# Reshaping a minibinder against the MurD ligase

A phenylalanine sat at the heart of this site, its ring projecting from a strand near the start of the target chain, with helices on either side. The target was a portion of UDP-N-acetylmuramoylalanine--D-glutamate ligase (MurD) from Enterobacteriaceae, an enzyme that helps build the bacterial cell wall. Every structure and binding outcome here was predicted by computer, and none was measured.

Target sequence: MAYAGFNDSKATNVGSTEAALNGLQVDGTLHLLLGGDGKSADFSPLARYLNGDNVRLYCFGRDGAQLAALRPEVAEQTETMEQAMRLLAPRVQPGDMVLLSPACASLDQFKNFEQRGNEFARLAKELG

Starting binder, 75 residues: SPKNRLLFVNQKRGSTASMMNQALDIAKNPDKYVDKVYEKDGKIYREYTLEDPETGEKRKVKYYEKNGIYYMEEI

Co-folded model of the target and the binder:
Amino acid sequence: MAYAGFNDSKATNVGSTEAALNGLQVDGTLHLLLGGDGKSADFSPLARYLNGDNVRLYCFGRDGAQLAALRPEVAEQTETMEQAMRLLAPRVQPGDMVLLSPACASLDQFKNFEQRGNEFARLAKELG
Amino acid sequence: SPKNRLLFVNQKRGSTASMMNQALDIAKNPDKYVDKVYEKDGKIYREYTLEDPETGEKRKVKYYEKNGIYYMEEI
């Protein structure tokens, strides 16, 4: 298996993304997509799951800067999720995971979280 | 080759670390946990039940190959 892509676009808040990260086992690098409209949420509870030397963050949308600040040395900020996906694609190696668990509402750039997830799936197949 | 497979997991409900870990384990050992195997339109499908060990919530998924890509999707 080259890598695994997980569509957790329904993670529209911090607690849902914590549930995706707490206990996650990744053999290679976790490429985590975070982004959207956090609606003034405190993102700091995510930080404890992002300390490994095998984590890269790809932060997009309205609150992308605040998400990148969780761990700036491993974060890339882009305007859109598509831009983030195109950055991560050449970096993915066998055993890596690409996870969309954005911790944010999707309405800044998408009709709903389902559209965000469908676009992730389309891009993962195209770039994969 | 098993080492060149892309696994894509697409679920309608939110995911937990446990369910994602289970999906990866299934991909490594597809015959170990299978509930059901069937053929449709010349393709082989496998069904599995993922379980959230904290809540007991269960989620049925199907696993299949299309054009060199392996998919796991909630039913």

The binder's first strand paired with the target strand carrying that phenylalanine, Phe6. A loop then led into the binder's first helix, which covered the ring. Each trial made several swaps in the running best, initially the starting binder.

Trial 1. With methionine in place of Leu7, valine in place of Gly14 and arginine in place of Asn21, the predicted interaction with the target suffered badly. Leu7 had made backbone hydrogen bonds to target Tyr3 and Gly5, whereas methionine only packed against Gly5, Phe120 and Ala124. Valine gained loop contacts, but arginine dropped the helix's bond to target Gly23. Weaker backbone pairing may have been the main cost.

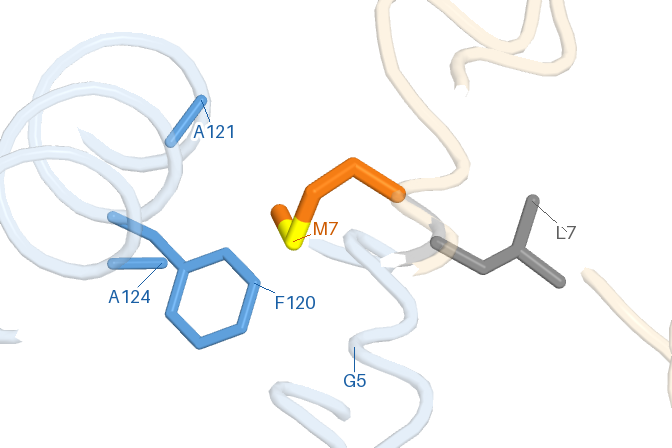
Methionine in place of Leu7 near target Gly5, Phe120 and Ala124, with the old binder laid onto the new pose (old side chain gray, new orange, target blue). Only one of the repeated predictions is pictured each time, with dashes for its possible hydrogen bonds; the text follows the consensus of the predictions, so the two can differ.

Trial 2. Aspartate in place of Arg5, histidine in place of Lys12 and glutamate in place of Ala17 brought a large predicted loss in complex formation. No reliable pose emerged. Arg5 and Lys12 had only grazed the target, but Ala17 had nestled against target Gly23 and Leu24, its backbone bonded to Ala19. A long, charged side chain probably fitted poorly there.

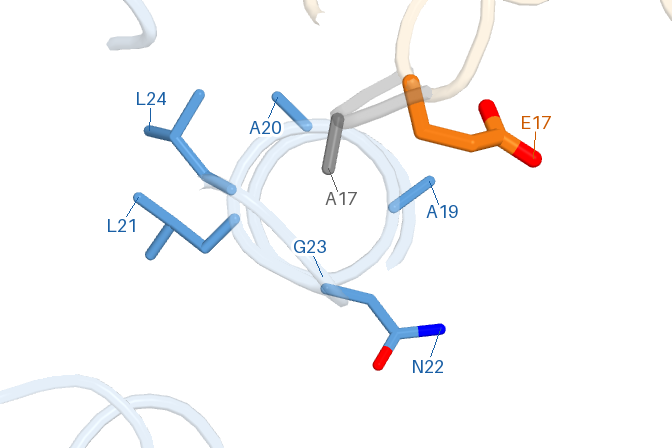
Glutamate in place of Ala17, beside target Ala19 through Leu24.

Trial 3. Arginine in place of Lys3, isoleucine in place of Leu7 and leucine in place of Ala17 shifted predicted binding sharply for the worse. Again the binder could not be placed with confidence. Leucine is uncharged, so if position 17 was responsible, size was the likelier problem.

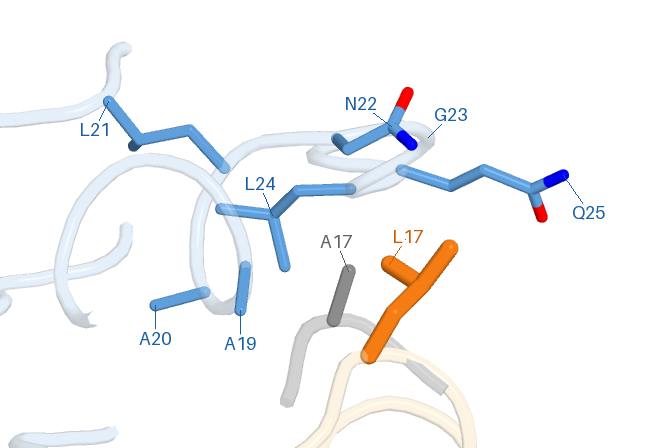
Leucine in place of Ala17, beside target Ala19 through Gln25.

Trial 4. With glutamine in place of Val9, lysine in place of Arg13 and glutamate in place of Ala17, the modelled interaction suffered greatly. No dependable complex formed. Val9 had paired with the target strand and touched Phe6, so both the strand and the helix may have been disturbed.

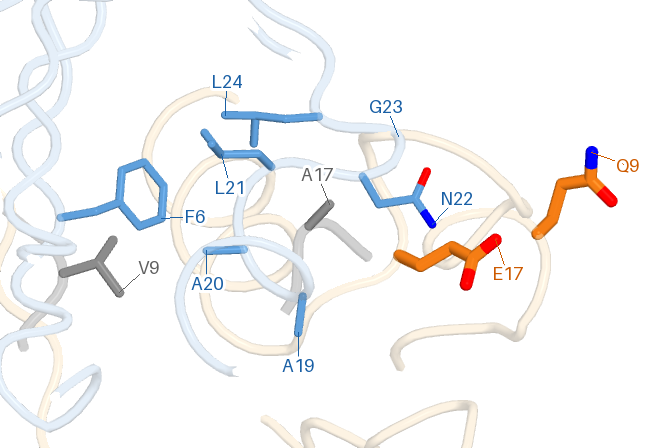
Glutamate in place of Ala17 and glutamine in place of Val9, laid onto the earlier pose near target Phe6 and Ala19 through Leu24.

Trial 5. Glutamate in place of Leu7, glycine in place of Ala23 and arginine in place of Lys28 meant a heavy loss in predicted binding. Arginine preserved the salt bridge to target Asp27, but glutamate lost the strand's bonds to target Tyr3 and Gly5. Glycine, which tends to loosen helices, gave up alanine's contact with target Phe6.

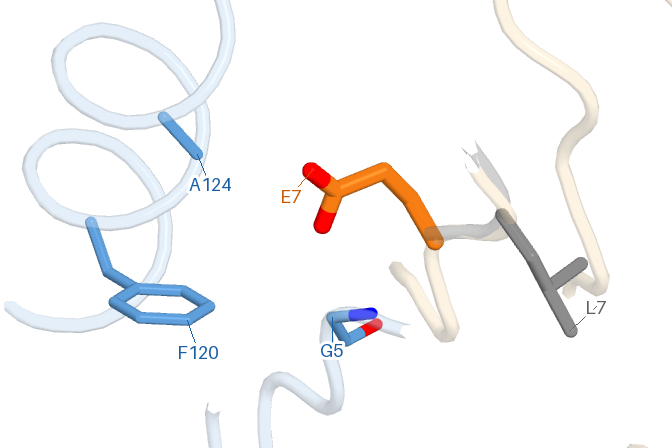
Glutamate in place of Leu7 near target Gly5, Phe120 and Ala124, with the old binder laid onto the new pose.

Trial 6. Leucine in place of Phe8, aspartate in place of Asn10 and proline in place of Asn21 moved predicted binding far in the unfavorable direction. Aspartate still bonded to target Asn7, but leucine lost the ring's contacts with target Gly5, Phe120 and Ala124. Proline could not replace asparagine's bonds to the backbone of target Gly23 and Gln25. The pose shifted, and the binder's Ser15 and Ala17 lost their backbone bonds too.

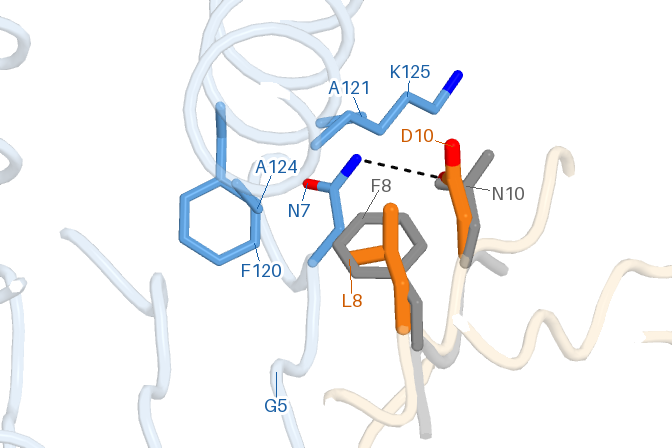
Leucine in place of Phe8 and aspartate in place of Asn10, near target Gly5, Asn7, Phe120, Ala121, Ala124 and Lys125.

Trial 7. With glutamine in place of Phe8, methionine in place of Gln11 and leucine in place of Lys28, the computed interaction suffered. Of the ring's mostly nonpolar partners, glutamine kept only target Ala121. Leucine had no charge to offer target Asp27, and methionine made no lasting contact.

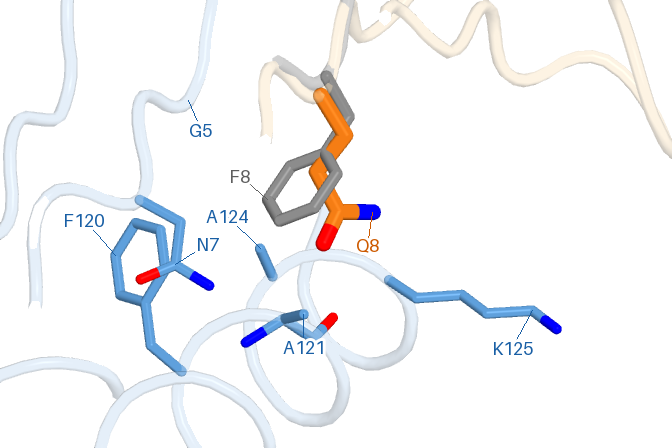
Glutamine in place of Phe8, near target Gly5, Phe120, Ala121 and Ala124.

Trial 8. Isoleucine in place of Leu6, phenylalanine in place of Ser15 and glutamine in place of Ala17 produced a large predicted loss. Leu6 had touched target Tyr3 and Ser15 had bonded to target Asp8, but the variant had no trustworthy pose to compare. Crowding at position 17 was again a suspect.

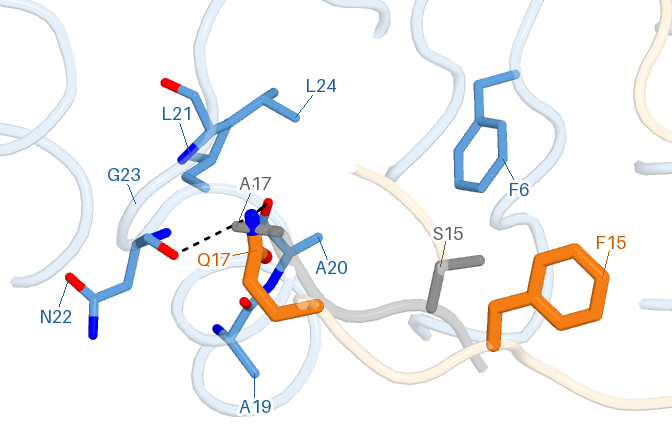
Glutamine in place of Ala17 and phenylalanine in place of Ser15, near target Phe6 and Ala19 through Leu24.

Trial 9. Leucine in place of Ser15, isoleucine in place of Ala17 and leucine in place of Ala23 set predicted binding far back. The binder's placement was uncertain. Both alanines had lain against the target, Ala23 on its Phe6, so larger side chains may have held the helix away.

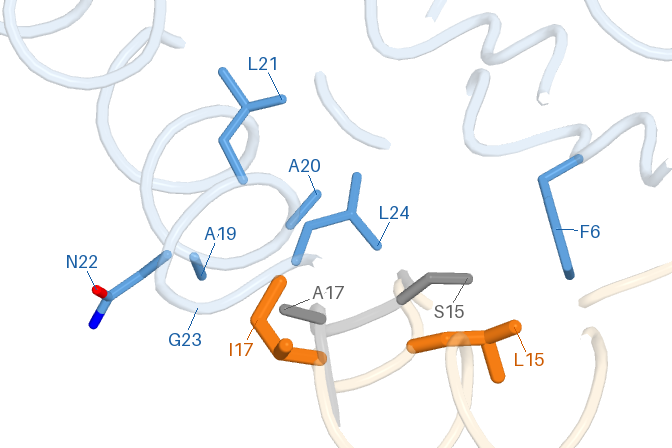
Isoleucine in place of Ala17 and leucine in place of Ser15, near target Phe6 and Ala19 through Leu24.

Trial 10. With serine in place of Asn10, tryptophan in place of Thr16 and histidine in place of Met20, the expected interaction suffered severely. No convincing complex appeared. Flexible Met20 had settled among target Phe6, Ala20, Leu24 and Leu99, an oily hollow that plausibly suited a rigid, polar ring less well. Tryptophan also added bulk near target Ala19 and Ala20.

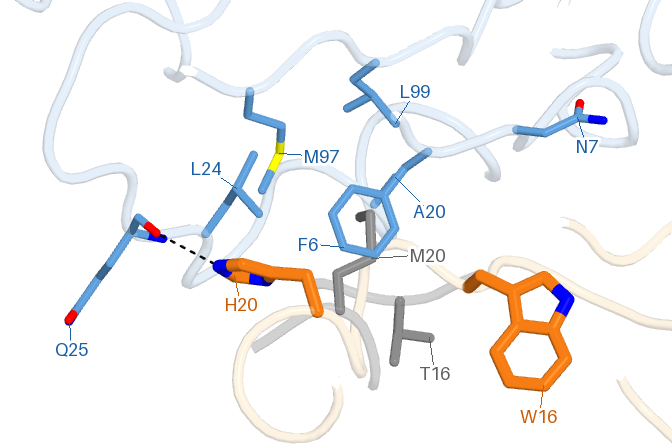
Histidine in place of Met20 and tryptophan in place of Thr16, near target Phe6, Ala20, Leu24 and Leu99.

Trial 11. Isoleucine in place of Arg5 and aspartate in place of both Leu24 and Tyr71 gave a loss in predicted complex formation. Isoleucine gained a backbone bond to target Tyr3, and Asp71 formed a salt bridge with target Lys125. Asp24, however, left target Phe6 and lay against Met97. A charge on that greasy surface may have outweighed the gains.

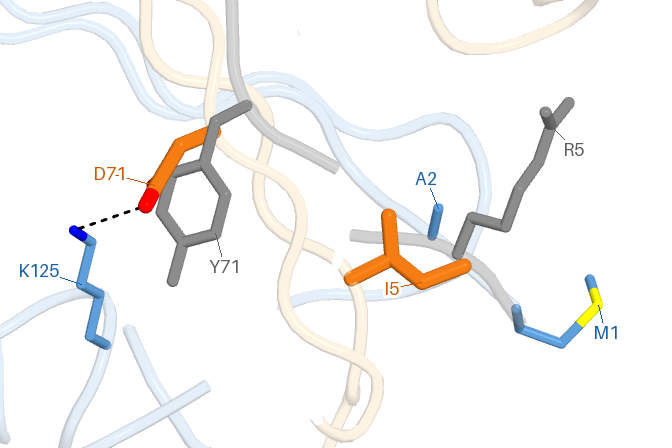
Isoleucine in place of Arg5 and aspartate in place of Tyr71, near target Met1, Ala2 and Lys125.

Trial 12. Aspartate in place of Asn4, proline in place of Leu6 and leucine in place of Ala17 shifted modelled binding steeply downward. No credible pose was found. Besides the enlargement at position 17, proline lacks an amide hydrogen and could have disrupted the pairing strand.

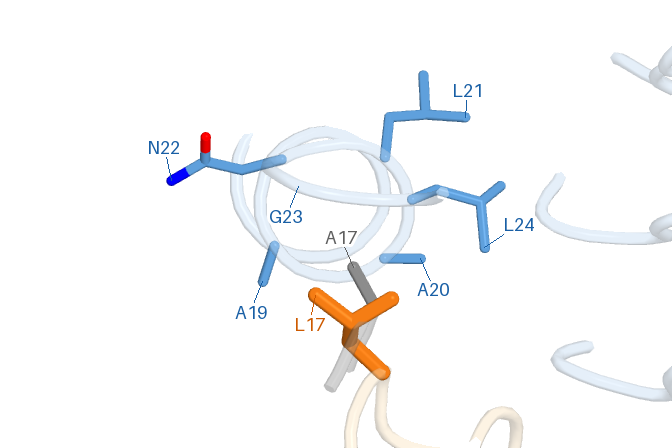
Leucine in place of Ala17, beside target Ala19 through Leu24.

Trial 13. With tryptophan in place of Leu6, methionine in place of Leu7 and leucine in place of Asn21, the predicted interaction suffered greatly. Tryptophan reached beyond target Tyr3 to Val98, Ala124 and Gly128, and methionine kept the strand bonds. But Leu21 could not hydrogen-bond to target Gly23 and Gln25, and the binder's Ala17 lost its bond to target Ala19. Extra packing apparently did not make up for those polar anchors.

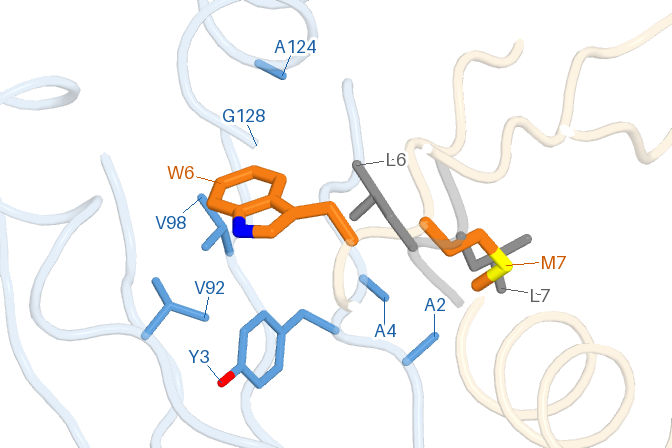
Tryptophan in place of Leu6 and methionine in place of Leu7, near target Tyr3, Ala4, Val98, Ala124 and Gly128.

Trial 14. Tyrosine in place of Asn4, isoleucine in place of Leu6 and leucine in place of Val9 yielded a predicted gain, and this variant became the running best. Ile6 now made the backbone bonds to target Tyr3 and Gly5 that Leu7 had made, while Leu7 touched target Lys125. Leu9 gave up valine's strand pairing, and Tyr4 hardly met the target. The strand seemed to have slid by one residue, perhaps helped by isoleucine, whose branched side chain favors strands.

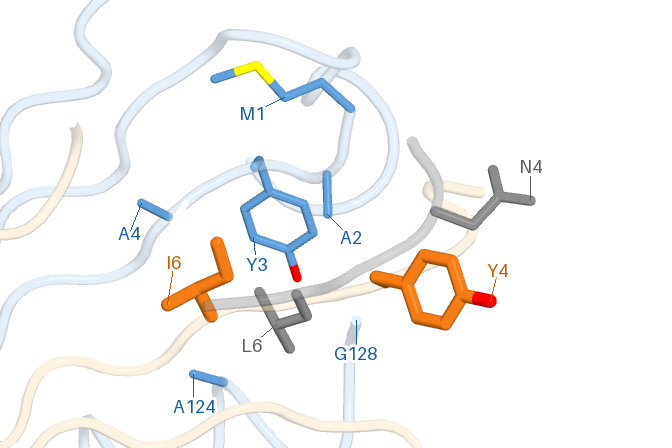
Isoleucine in place of Leu6 and tyrosine in place of Asn4, near target Met1 through Ala4, Ala124 and Gly128.

Trial 15. Asparagine in place of Tyr4, proline in place of Gly14 and phenylalanine in place of Ser15 shifted predicted binding favorably, and all were carried forward. The restored Asn4 made a backbone bond to target Ala2. Proline rested on target Lys10 and may have stiffened the loop. Phe15 kept serine's backbone bond to target Asp8 and added packing on Phe6 and Asn7. Its presence here, like that of Ile6, pointed to glutamine at position 17 as the likely trouble in trial 8.

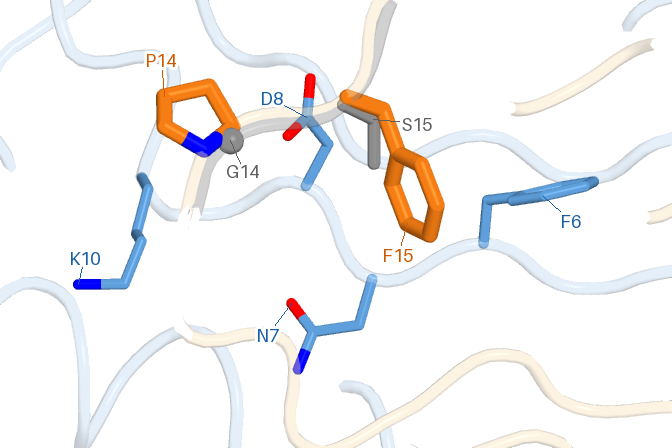
Phenylalanine in place of Ser15 and proline in place of Gly14, near target Phe6, Asn7, Asp8 and Lys10.

Trial 16. With asparagine in place of Gln11, histidine in place of Arg13 and phenylalanine in place of Met19, the predicted interaction was essentially unaffected, so the running best stood. Asn11 gained a backbone bond to target Lys10. Position 13 still only brushed that lysine, and position 19 stayed clear of the target.

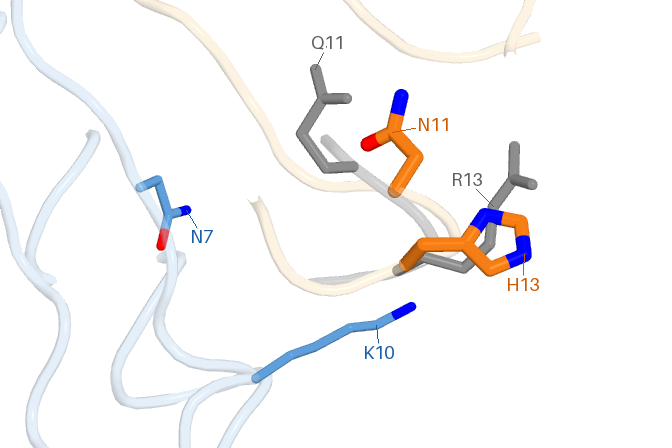
Asparagine in place of Gln11 and histidine in place of Arg13, near target Asn7 and Lys10.

Trial 17. Serine in place of Lys12, glutamine in place of Pro14 and tryptophan in place of Tyr71 brought a large loss in computed binding. Serine kept the backbone bond to target Lys10, and tryptophan still lay on target Lys125. Glutamine traded proline's Lys10 contact for a bond to target Ser16, while the binder's Arg5 lost its bonds to the backbone of target Ala124 and Lys125. A floppier loop may have contributed, but the contacts did not fully explain so large a drop.

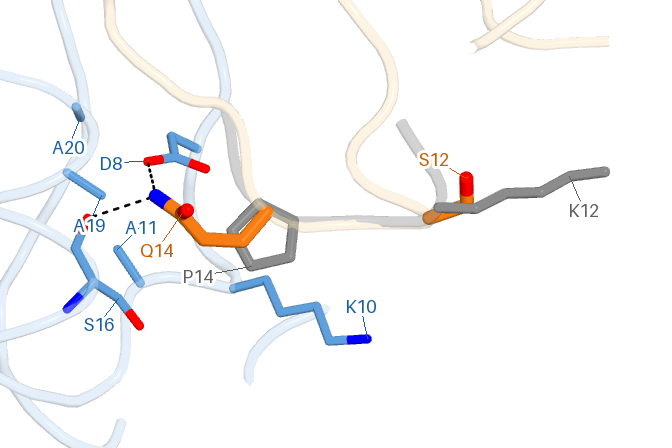
Glutamine in place of Pro14 and serine in place of Lys12, near target Asp8, Lys10 and Ser16.

Trial 18. Tyrosine in place of both Asn4 and Met20, with serine in place of Ala23, shifted predicted binding unfavorably. Tyr4 bonded to the backbone of target Tyr3, and Ser23 touched target Phe6. Tyr20 sat in methionine's hollow and bonded to target Asp8, but lost touch with target Leu24. The binder's Phe15 no longer packed on target Phe6 or Asp8, suggesting that the two binder rings competed for room.

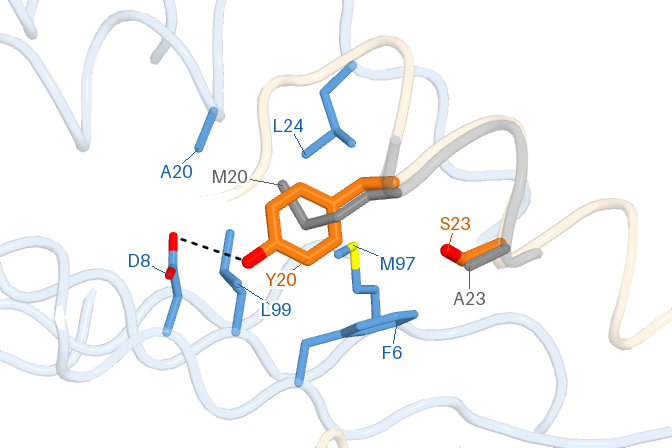
Tyrosine in place of Met20 and serine in place of Ala23, near target Phe6, Asp8, Ala20, Leu24, Met97 and Leu99.

Trial 19. With isoleucine in place of Leu9, asparagine in place of Gln11 and phenylalanine in place of Met19, the predicted interaction benefited, and the swaps were kept. Asn11 bonded to target Asp8 and packed on Lys10, the binder's Pro14 reached target Ser16, and Phe19 stayed out of contact. Trial 16 had shared the swaps at 11 and 19 without a gain, so adding Ile9 or keeping Arg13 probably mattered. Ile9 lost leucine's contact with target Ala121, so any help from it may have come through strand shape.

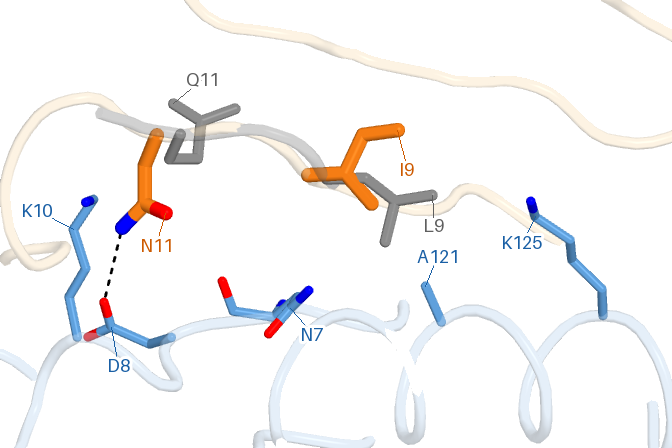
Asparagine in place of Gln11 and isoleucine in place of Leu9, near target Asn7, Asp8, Lys10, Ala121 and Lys125.

That variant was the best overall, with a confidently modelled interface and far better predicted binding than the start. It carried Ile6, Ile9, Asn11, Pro14, Phe15 and Phe19 as its changes.

Final binder: SPKNRILFINNKRPFTASFMNQALDIAKNPDKYVDKVYEKDGKIYREYTLEDPETGEKRKVKYYEKNGIYYMEEI

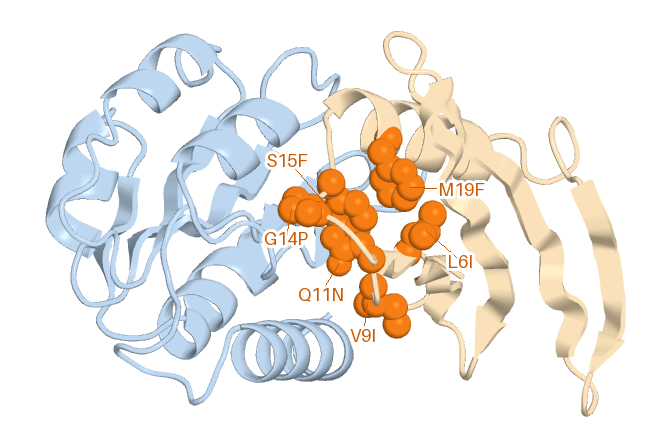
The whole final complex, with the target pale blue, the binder pale orange and the side chains that differ from the start as orange spheres.

The predictions favored a binder that paired with the target's strand and surrounded its Phe6 with nonpolar side chains. In the final model, Ile6 and Phe8 supplied backbone bonds to target Tyr3, Gly5 and Asn7, with strand-friendly isoleucine at 9. Phe15, Met20, Ala23 and Leu24 enclosed the target's ring. In the loop, rigid Pro14 and short, polar Asn11 met target Lys10. Around the edges, Asn21 bonded to the backbone of target Gly23 and Gln25, Lys28 paired with target Asp27, and Arg5 and Tyr71 engaged the target helix around Lys125.

Because swaps came in groups, the warnings were inferences. The most consistent was to keep alanine at binder position 17, since every variant with something larger there lacked a reliable pose. The predictions also disfavored designs that replaced Phe8 or Asn21, put a ring at 20, or put a negative charge at 7 or 24.